# Fitting an antibody to a Nocardia carrier domain

A lone tyrosine is the only aromatic residue at this site on a carrier domain-containing protein from Nocardia. It sits on a helical surface of mixed hydrophobic and charged side chains, beside a largely hydrophobic loop. The binder is an antibody Fv, made of heavy and light variable domains.

Target sequence: MRDFELDDLSRLYRACEGADVDLTDKTLDEPFAELGLDSLATIELAERIQREWHVRIPMLLPNETVEILRTPRLALQYVNKLLAAAHEQQ

Starting design: VH: QVQLQESGPGLVKPSQTLSLTCSFSGFAGYLIDFPVGWIRQPSGKGLEWLAHIDEEDETSYNPSLKSRLTISKDTSKNQVSLKITSVTAADTAVYFCARPLLGPNIFLSWGQGTLVTVSS VL: DIQMTQSTSSLSASVGDRVTITCRASQSIKEDLNWYQQKPGKAVKLLIYWADVRPSGVPSRFSGSGSGTDYTLTISSLQQEDFATYFCQQGKELSVTFGQGTKLEIK

In silico complex, binder last:
Amino acid sequence: MRDFELDDLSRLYRACEGADVDLTDKTLDEPFAELGLDSLATIELAERIQREWHVRIPMLLPNETVEILRTPRLALQYVNKLLAAAHEQQ
Amino acid sequence: QVQLQESGPGLVKPSQTLSLTCSFSGFAGYLIDFPVGWIRQPSGKGLEWLAHIDEEDETSYNPSLKSRLTISKDTSKNQVSLKITSVTAADTAVYFCARPLLGPNIFLSWGQGTLVTVSS
Amino acid sequence: DIQMTQSTSSLSASVGDRVTITCRASQSIKEDLNWYQQKPGKAVKLLIYWADVRPSGVPSRFSGSGSGTDYTLTISSLQQEDFATYFCQQGKELSVTFGQGTKLEIK
């Protein structure tokens, strides 16, 4: 599976309730809360990533899921760590 | 938020089995569905990881202590337990349970610790 | 096992100082490095994970950096509440290991 990139994240983010911009290098460190996603929409983003990229994102404790995915940079880092771990197990 | 509290015997004699319990509050009915780890700190020393049990009940143990350790969950009590057999003075420590953030390797929430002294 | 070394066991500093604490791994840990703060009688607090990520609620004066085998925790302007013991921990292997700790004391 290729790396999870900003364009991939932007497309999934744009499908979420409240999203209204494209993600760019300038928004990498801006919290998703400032990019229009409340906590529920951030969980929706996590579910979309999990489904499309076949990664397991913990969602039992929503506050922690929101923290893990707080910014686009963190979301990219987290998903790519999950993809790397899945590759090593093959 | 999820709160963790350790419970232990305080004082244990050498050669006995040390039993520790981690209890969870602030999250009704679902706490046992996430991973839990145990870490200890002997007096004047650093932190030493002991054991981990994940949300699928798979266990992992510190290799240097594995033969003496047993970690288990009791979902009906929302508790995780650790047993250490054949204790010596080297097992005197503060014992912490901790809940990971992103799997077993990042310890977000810690209990306050419980002191266990192994003494004759 | 991956050994974690904090070469400085104790460090004296004054409020307002910039403090740097170092941590070295015996092999590359690919930025799977966490920092914790421990005060007597208090629960251990996570300060930094993945070498440089600060959880919400951790003051911005704390920052982490490093790669490969060499990592640092920096406190940009030391506050009275920052006098504590700081531990690094590798998360690359399931059998995690901790540095020996660096105690930060009032000068």

Every structure and outcome here comes from computer prediction, with no laboratory measurement behind it. Binder residues carry H: or L: for the heavy or light chain, target residues have no prefix, and numbering is sequential along each chain. Each mutant is compared with the parent sequence, the best design so far.

## D to N at H:33 and E to D at H:55

What happens when one acid loses its charge and another gets shorter? H:D33, in CDR-H1, rests against L60, while H:E55, in CDR-H2, only grazes R56.

The mutant is predicted to bind far better and becomes the parent sequence. H:D55 forms a salt bridge with R56, lies against P58 and M59, and hydrogen-bonds to the M59 backbone. H:N33 merely brushes M59, but neighbouring H:F34 and H:P35 gain contacts on the target loop. A closer fit there probably explains the gain, though this pair alone cannot divide the credit.

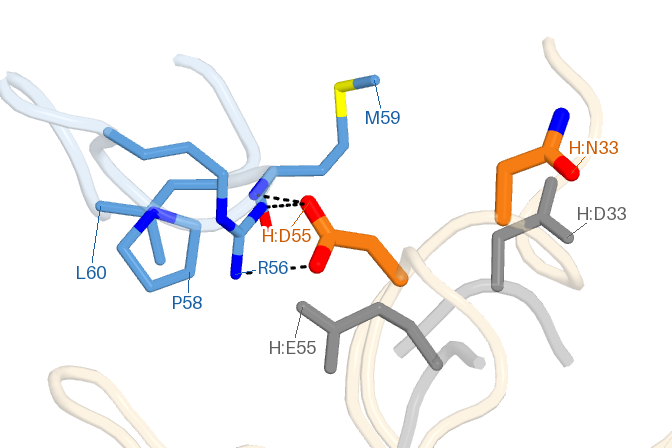
D to N at H:33 and E to D at H:55 beside R56, P58, M59 and L60, with old side chains gray, new ones orange and target residues blue. The close-ups each come from a single predicted structure, whose polar contacts are dashed; the text counts only contacts that most of the models share.

## W to L at H:50

Can leucine stand in for tryptophan in CDR-L2? H:W50 spans I68, L74, Q77, Y78 and K81 on the helical surface.

Predicted binding is far worse. Of those partners, leucine keeps only Q77, suggesting that the broad indole ring covers a surface that a smaller, branched side chain cannot.

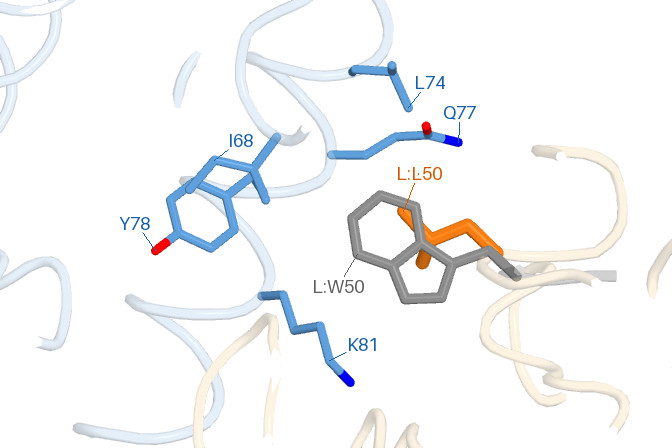
W to L at H:50's counterpart position on the light chain, L:50, with I68, L74, Q77, Y78 and K81.

## V to F at L:53

How does a larger hydrophobic residue fare where L:V53, in CDR-L2, meets L74?

The mutation is predicted to be damaging. Phenylalanine reaches R73 and Q77 as well as L74, but H:F34, H:P35 and H:D55 stop nestling against M59. Extra bulk at the helices may cost the heavy chain its fit at the loop.

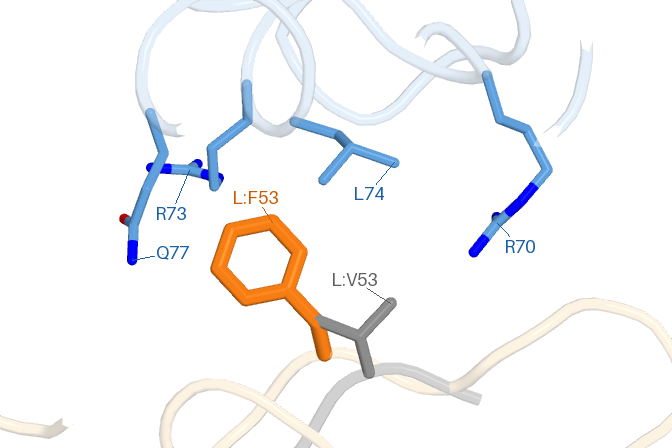
V to F at L:53, with R70, R73, L74 and Q77.

## D to E at H:55 and V to A at L:53

What if one side chain grows while another shrinks? H:D55 engages R56, P58 and M59, and L:V53 touches L74.

This mutant is predicted to bind much worse. Glutamate keeps a salt bridge to R56 but loses P58 and M59, while alanine hardly reaches L74. Either loss could contribute.

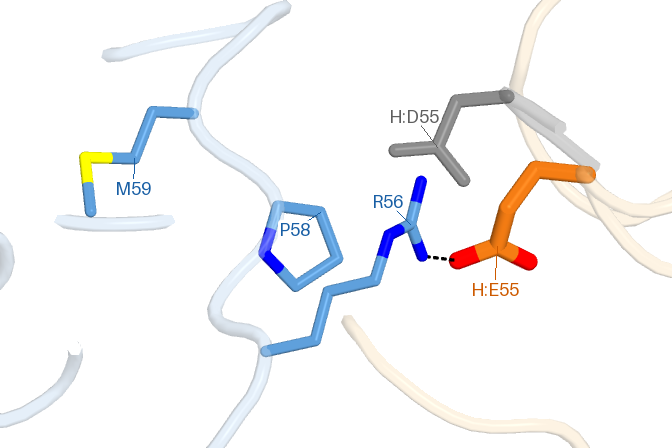
D to E at H:55, with R56, P58 and M59.

## D to Q at L:32 and V to Y at L:53

How does the light chain take a neutral amide and an added ring? L:D32, in CDR-L1, forms a salt bridge with K81, and L:V53 sits against L74.

The pair is predicted to be strongly damaging. The modelled complex is too uncertain to read contacts from, so the cause remains open.

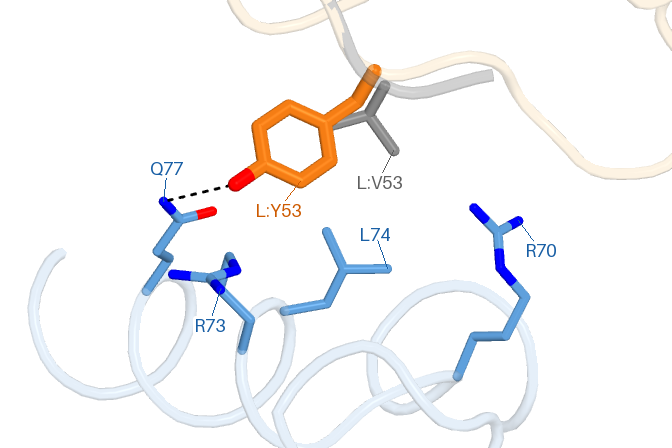
V to Y at L:53, with R70, R73, L74 and Q77.

## R to L at H:99 and P to Y at L:55

What comes of placing less polar surface near the target's glutamates? H:R99, in CDR-H3, pairs with E64, while L:P55, in CDR-L2, skims E67 and R70.

Binding is predicted to be far worse. H:L99 meets L61 and L:Y55 meets E67, but the binder shifts and loses contacts with P58 and M59. The missing salt bridge, the bulky tyrosine or both may be responsible.

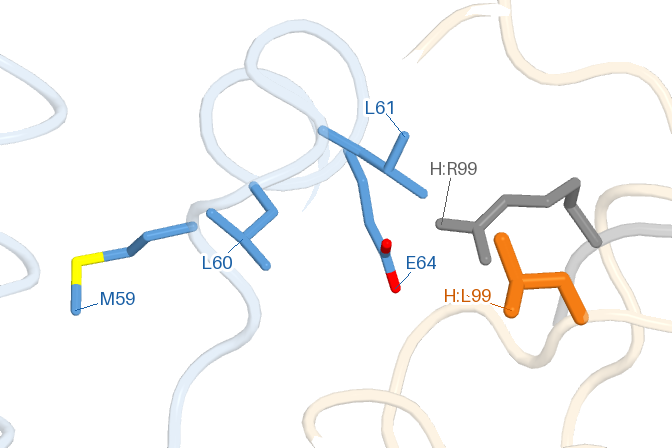
R to L at H:99, with M59, L60, L61 and E64.

## D to E at H:55

Does one extra methylene matter on its own? H:D55 holds R56, P58 and M59, including the methionine's backbone.

The mutation is predicted to be severely damaging. Glutamate only grazes R56, and H:F34 and H:P35 lose their contact with M59. Since the charge is unchanged, the shorter aspartate probably has the reach to meet both arginine and backbone. This reversal also shows that H:D55 is important to the first mutant's predicted gain.

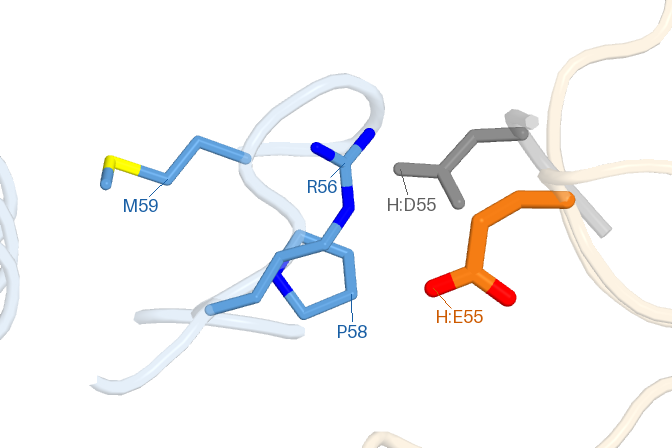
D to E at H:55, beside R56, P58 and M59.

## D to N at H:55

What about keeping the size and removing the charge? Asparagine closely matches the shape of H:D55, which pairs with R56 and lies along P58 and M59.

The mutant is predicted to bind far worse. Asparagine makes only glancing contact with these residues and cannot form the salt bridge. The position seems to need both a short side chain and a negative charge.

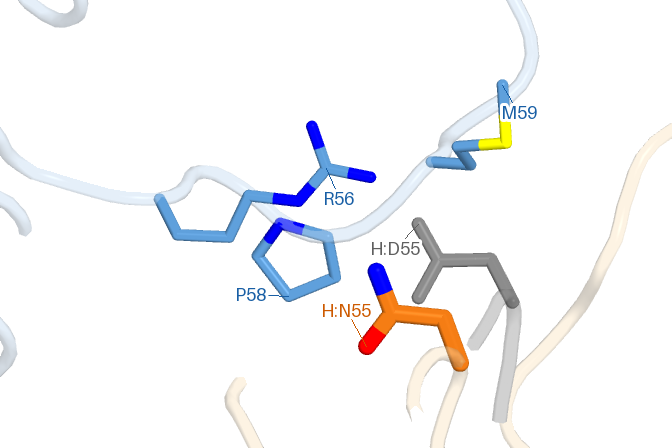
D to N at H:55, with R56, P58 and M59.

## F to V at H:34 and P to L at L:55

What happens when two rings give way to branched side chains? H:F34, in CDR-H1, covers M59, L60 and L61, whereas L:P55 only brushes E67 and R70.

The pair is predicted to be tolerated, with little change, and the parent sequence stays. H:V34 has no consistent target contact, and H:D55 loses its backbone hydrogen bond. However, L:L55 and H:L101 meet E67, and H:I32 meets L60, which may offset the losses.

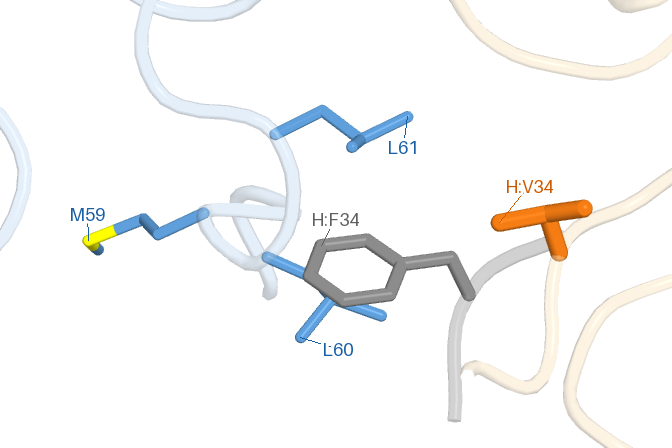
F to V at H:34, with M59, L60 and L61.

## R to W at H:99 and W to V at L:50

Can the binder gain a tryptophan on one chain and give one up on the other? H:R99 pairs with E64, and L:W50 covers the helical patch around Y78.

Much worse binding is predicted, and no reliable arrangement of the complex emerges. Losing L:W50 is a plausible cause, given the earlier leucine mutant, but the two mutations cannot be separated.

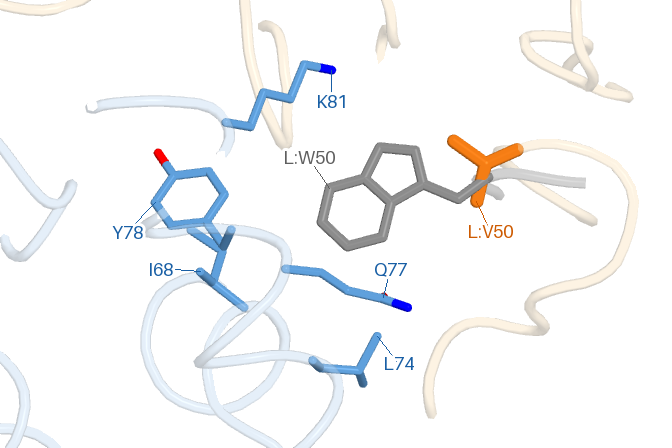
W to V at L:50, with I68, L74, Q77, Y78 and K81.

## R to S at H:99 and P to V at H:100

How does CDR-H3 respond to adjacent mutations? H:R99 supplies the salt bridge to E64, and H:P100 lightly touches L60.

Predicted binding is about the same, so neither mutation is kept. H:S99 and H:S109 both hydrogen-bond to E64, while H:V100 stays at the fringe of L60. Neutral hydrogen bonds may substitute for the salt bridge, at least in this combination.

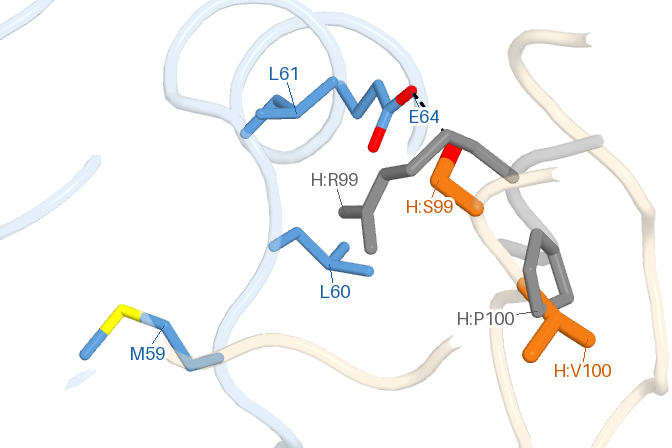
R to S at H:99 and P to V at H:100, with M59, L60, L61 and E64.

## F to Y at H:34

What does a hydroxyl do to the ring of H:F34, which lies across M59, L60 and L61?

The mutation is predicted to be advantageous, and this mutant becomes the parent sequence. Tyrosine touches the same residues, preserving an aromatic face against the hydrophobic loop. The contacts do not explain the improvement.

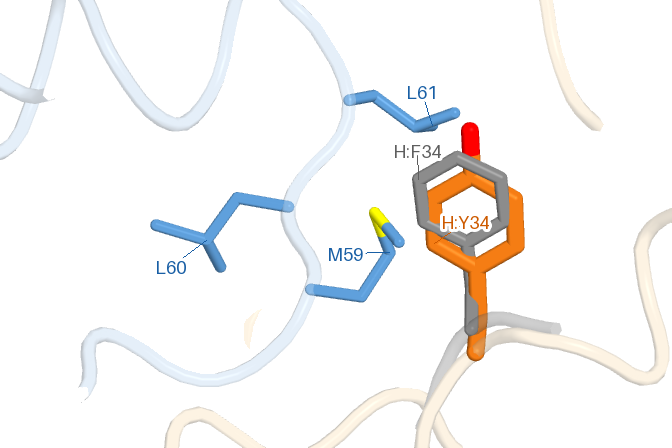
F to Y at H:34, with M59, L60 and L61.

## D to Y at H:55 and W to V at L:50

What if aromatic bulk moves from the helices to the loop? H:D55 engages R56, P58 and M59, while L:W50 spreads over the patch around Y78.

The combination is predicted to be very damaging. The binder shifts, with H:Y55 touching R56 and P58 but lacking the salt bridge and backbone hydrogen bond. L:V50 scarcely reaches Q77. Both mutations probably contribute, as single substitutions at each position also fare poorly.

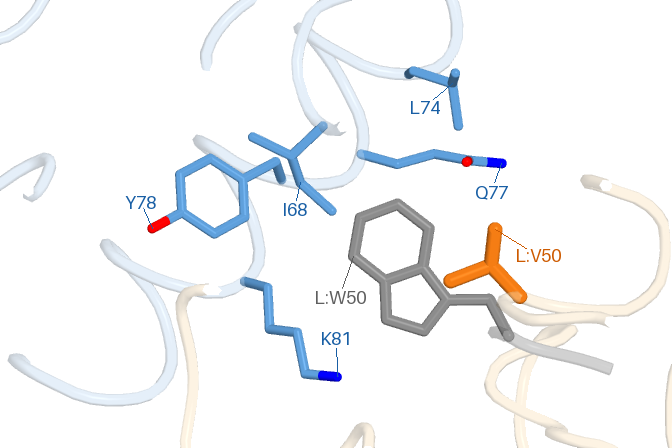
W to V at L:50, beside I68, L74, Q77, Y78 and K81.

## D to E at H:55, alongside H:Y34

Does glutamate behave differently in the updated parent sequence? H:D55 still contacts R56, P58 and M59.

The mutant is again predicted to bind far worse. The binder moves, glutamate only skims R56, and H:Y34 and H:P35 lose M59. The apparent need for a short acid persists.

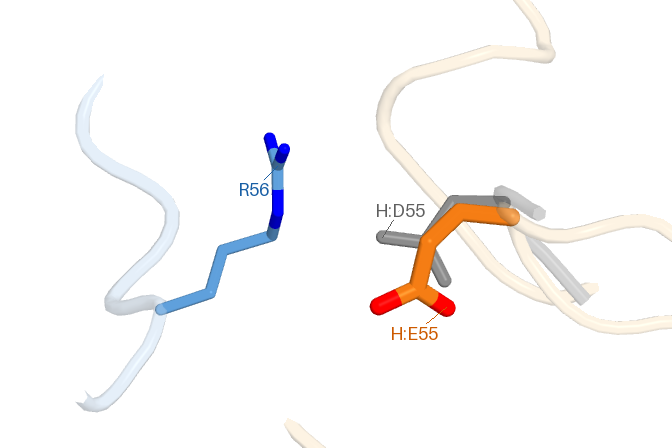
D to E at H:55 near R56, with the old binder laid onto the new pose.

## D to E at L:32

Does acid length matter where L:D32 forms its salt bridge with K81?

This mutation is predicted to be tolerated, without a clear gain, and the parent sequence stands. Glutamate keeps the salt bridge, perhaps because the flexible lysine accommodates either length.

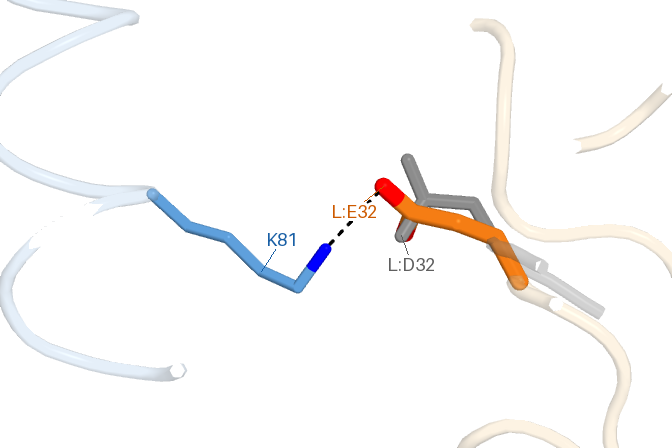
D to E at L:32, with K81.

## What this target wants from a binder

The best design overall carries D to N at H:33, F to Y at H:34 and E to D at H:55. It is predicted to bind far better than the start, with a confidently modelled interface.

Final design: VH: QVQLQESGPGLVKPSQTLSLTCSFSGFAGYLINYPVGWIRQPSGKGLEWLAHIDDEDETSYNPSLKSRLTISKDTSKNQVSLKITSVTAADTAVYFCARPLLGPNIFLSWGQGTLVTVSS VL: DIQMTQSTSSLSASVGDRVTITCRASQSIKEDLNWYQQKPGKAVKLLIYWADVRPSGVPSRFSGSGSGTDYTLTISSLQQEDFATYFCQQGKELSVTFGQGTKLEIK

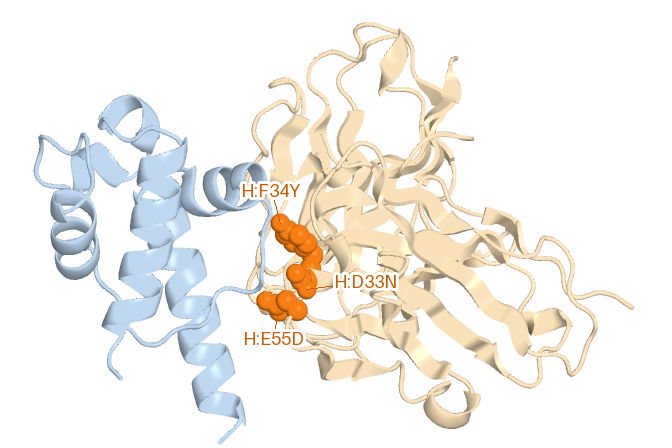
The whole final complex, with the target pale blue, the binder pale orange and side chains that differ from the start as orange spheres.

The predictions favor a binder that holds the loop and the helices together. At the loop, they call for aspartate at H:55, short and charged, against R56 and the M59 backbone. Tyrosine is preferred to phenylalanine at H:34, over M59, L60 and L61. At the helices, they favor the broad tryptophan at L:50 and a modest valine at L:53.

The other polar contacts look more adaptable. Either acid at L:32 can pair with K81, and E64 accepts arginine at H:99, or serine when accompanied by H:V100. The changes to avoid, according to the predictions, are lengthening or neutralizing H:D55, shrinking L:W50 and putting an aromatic ring at L:53.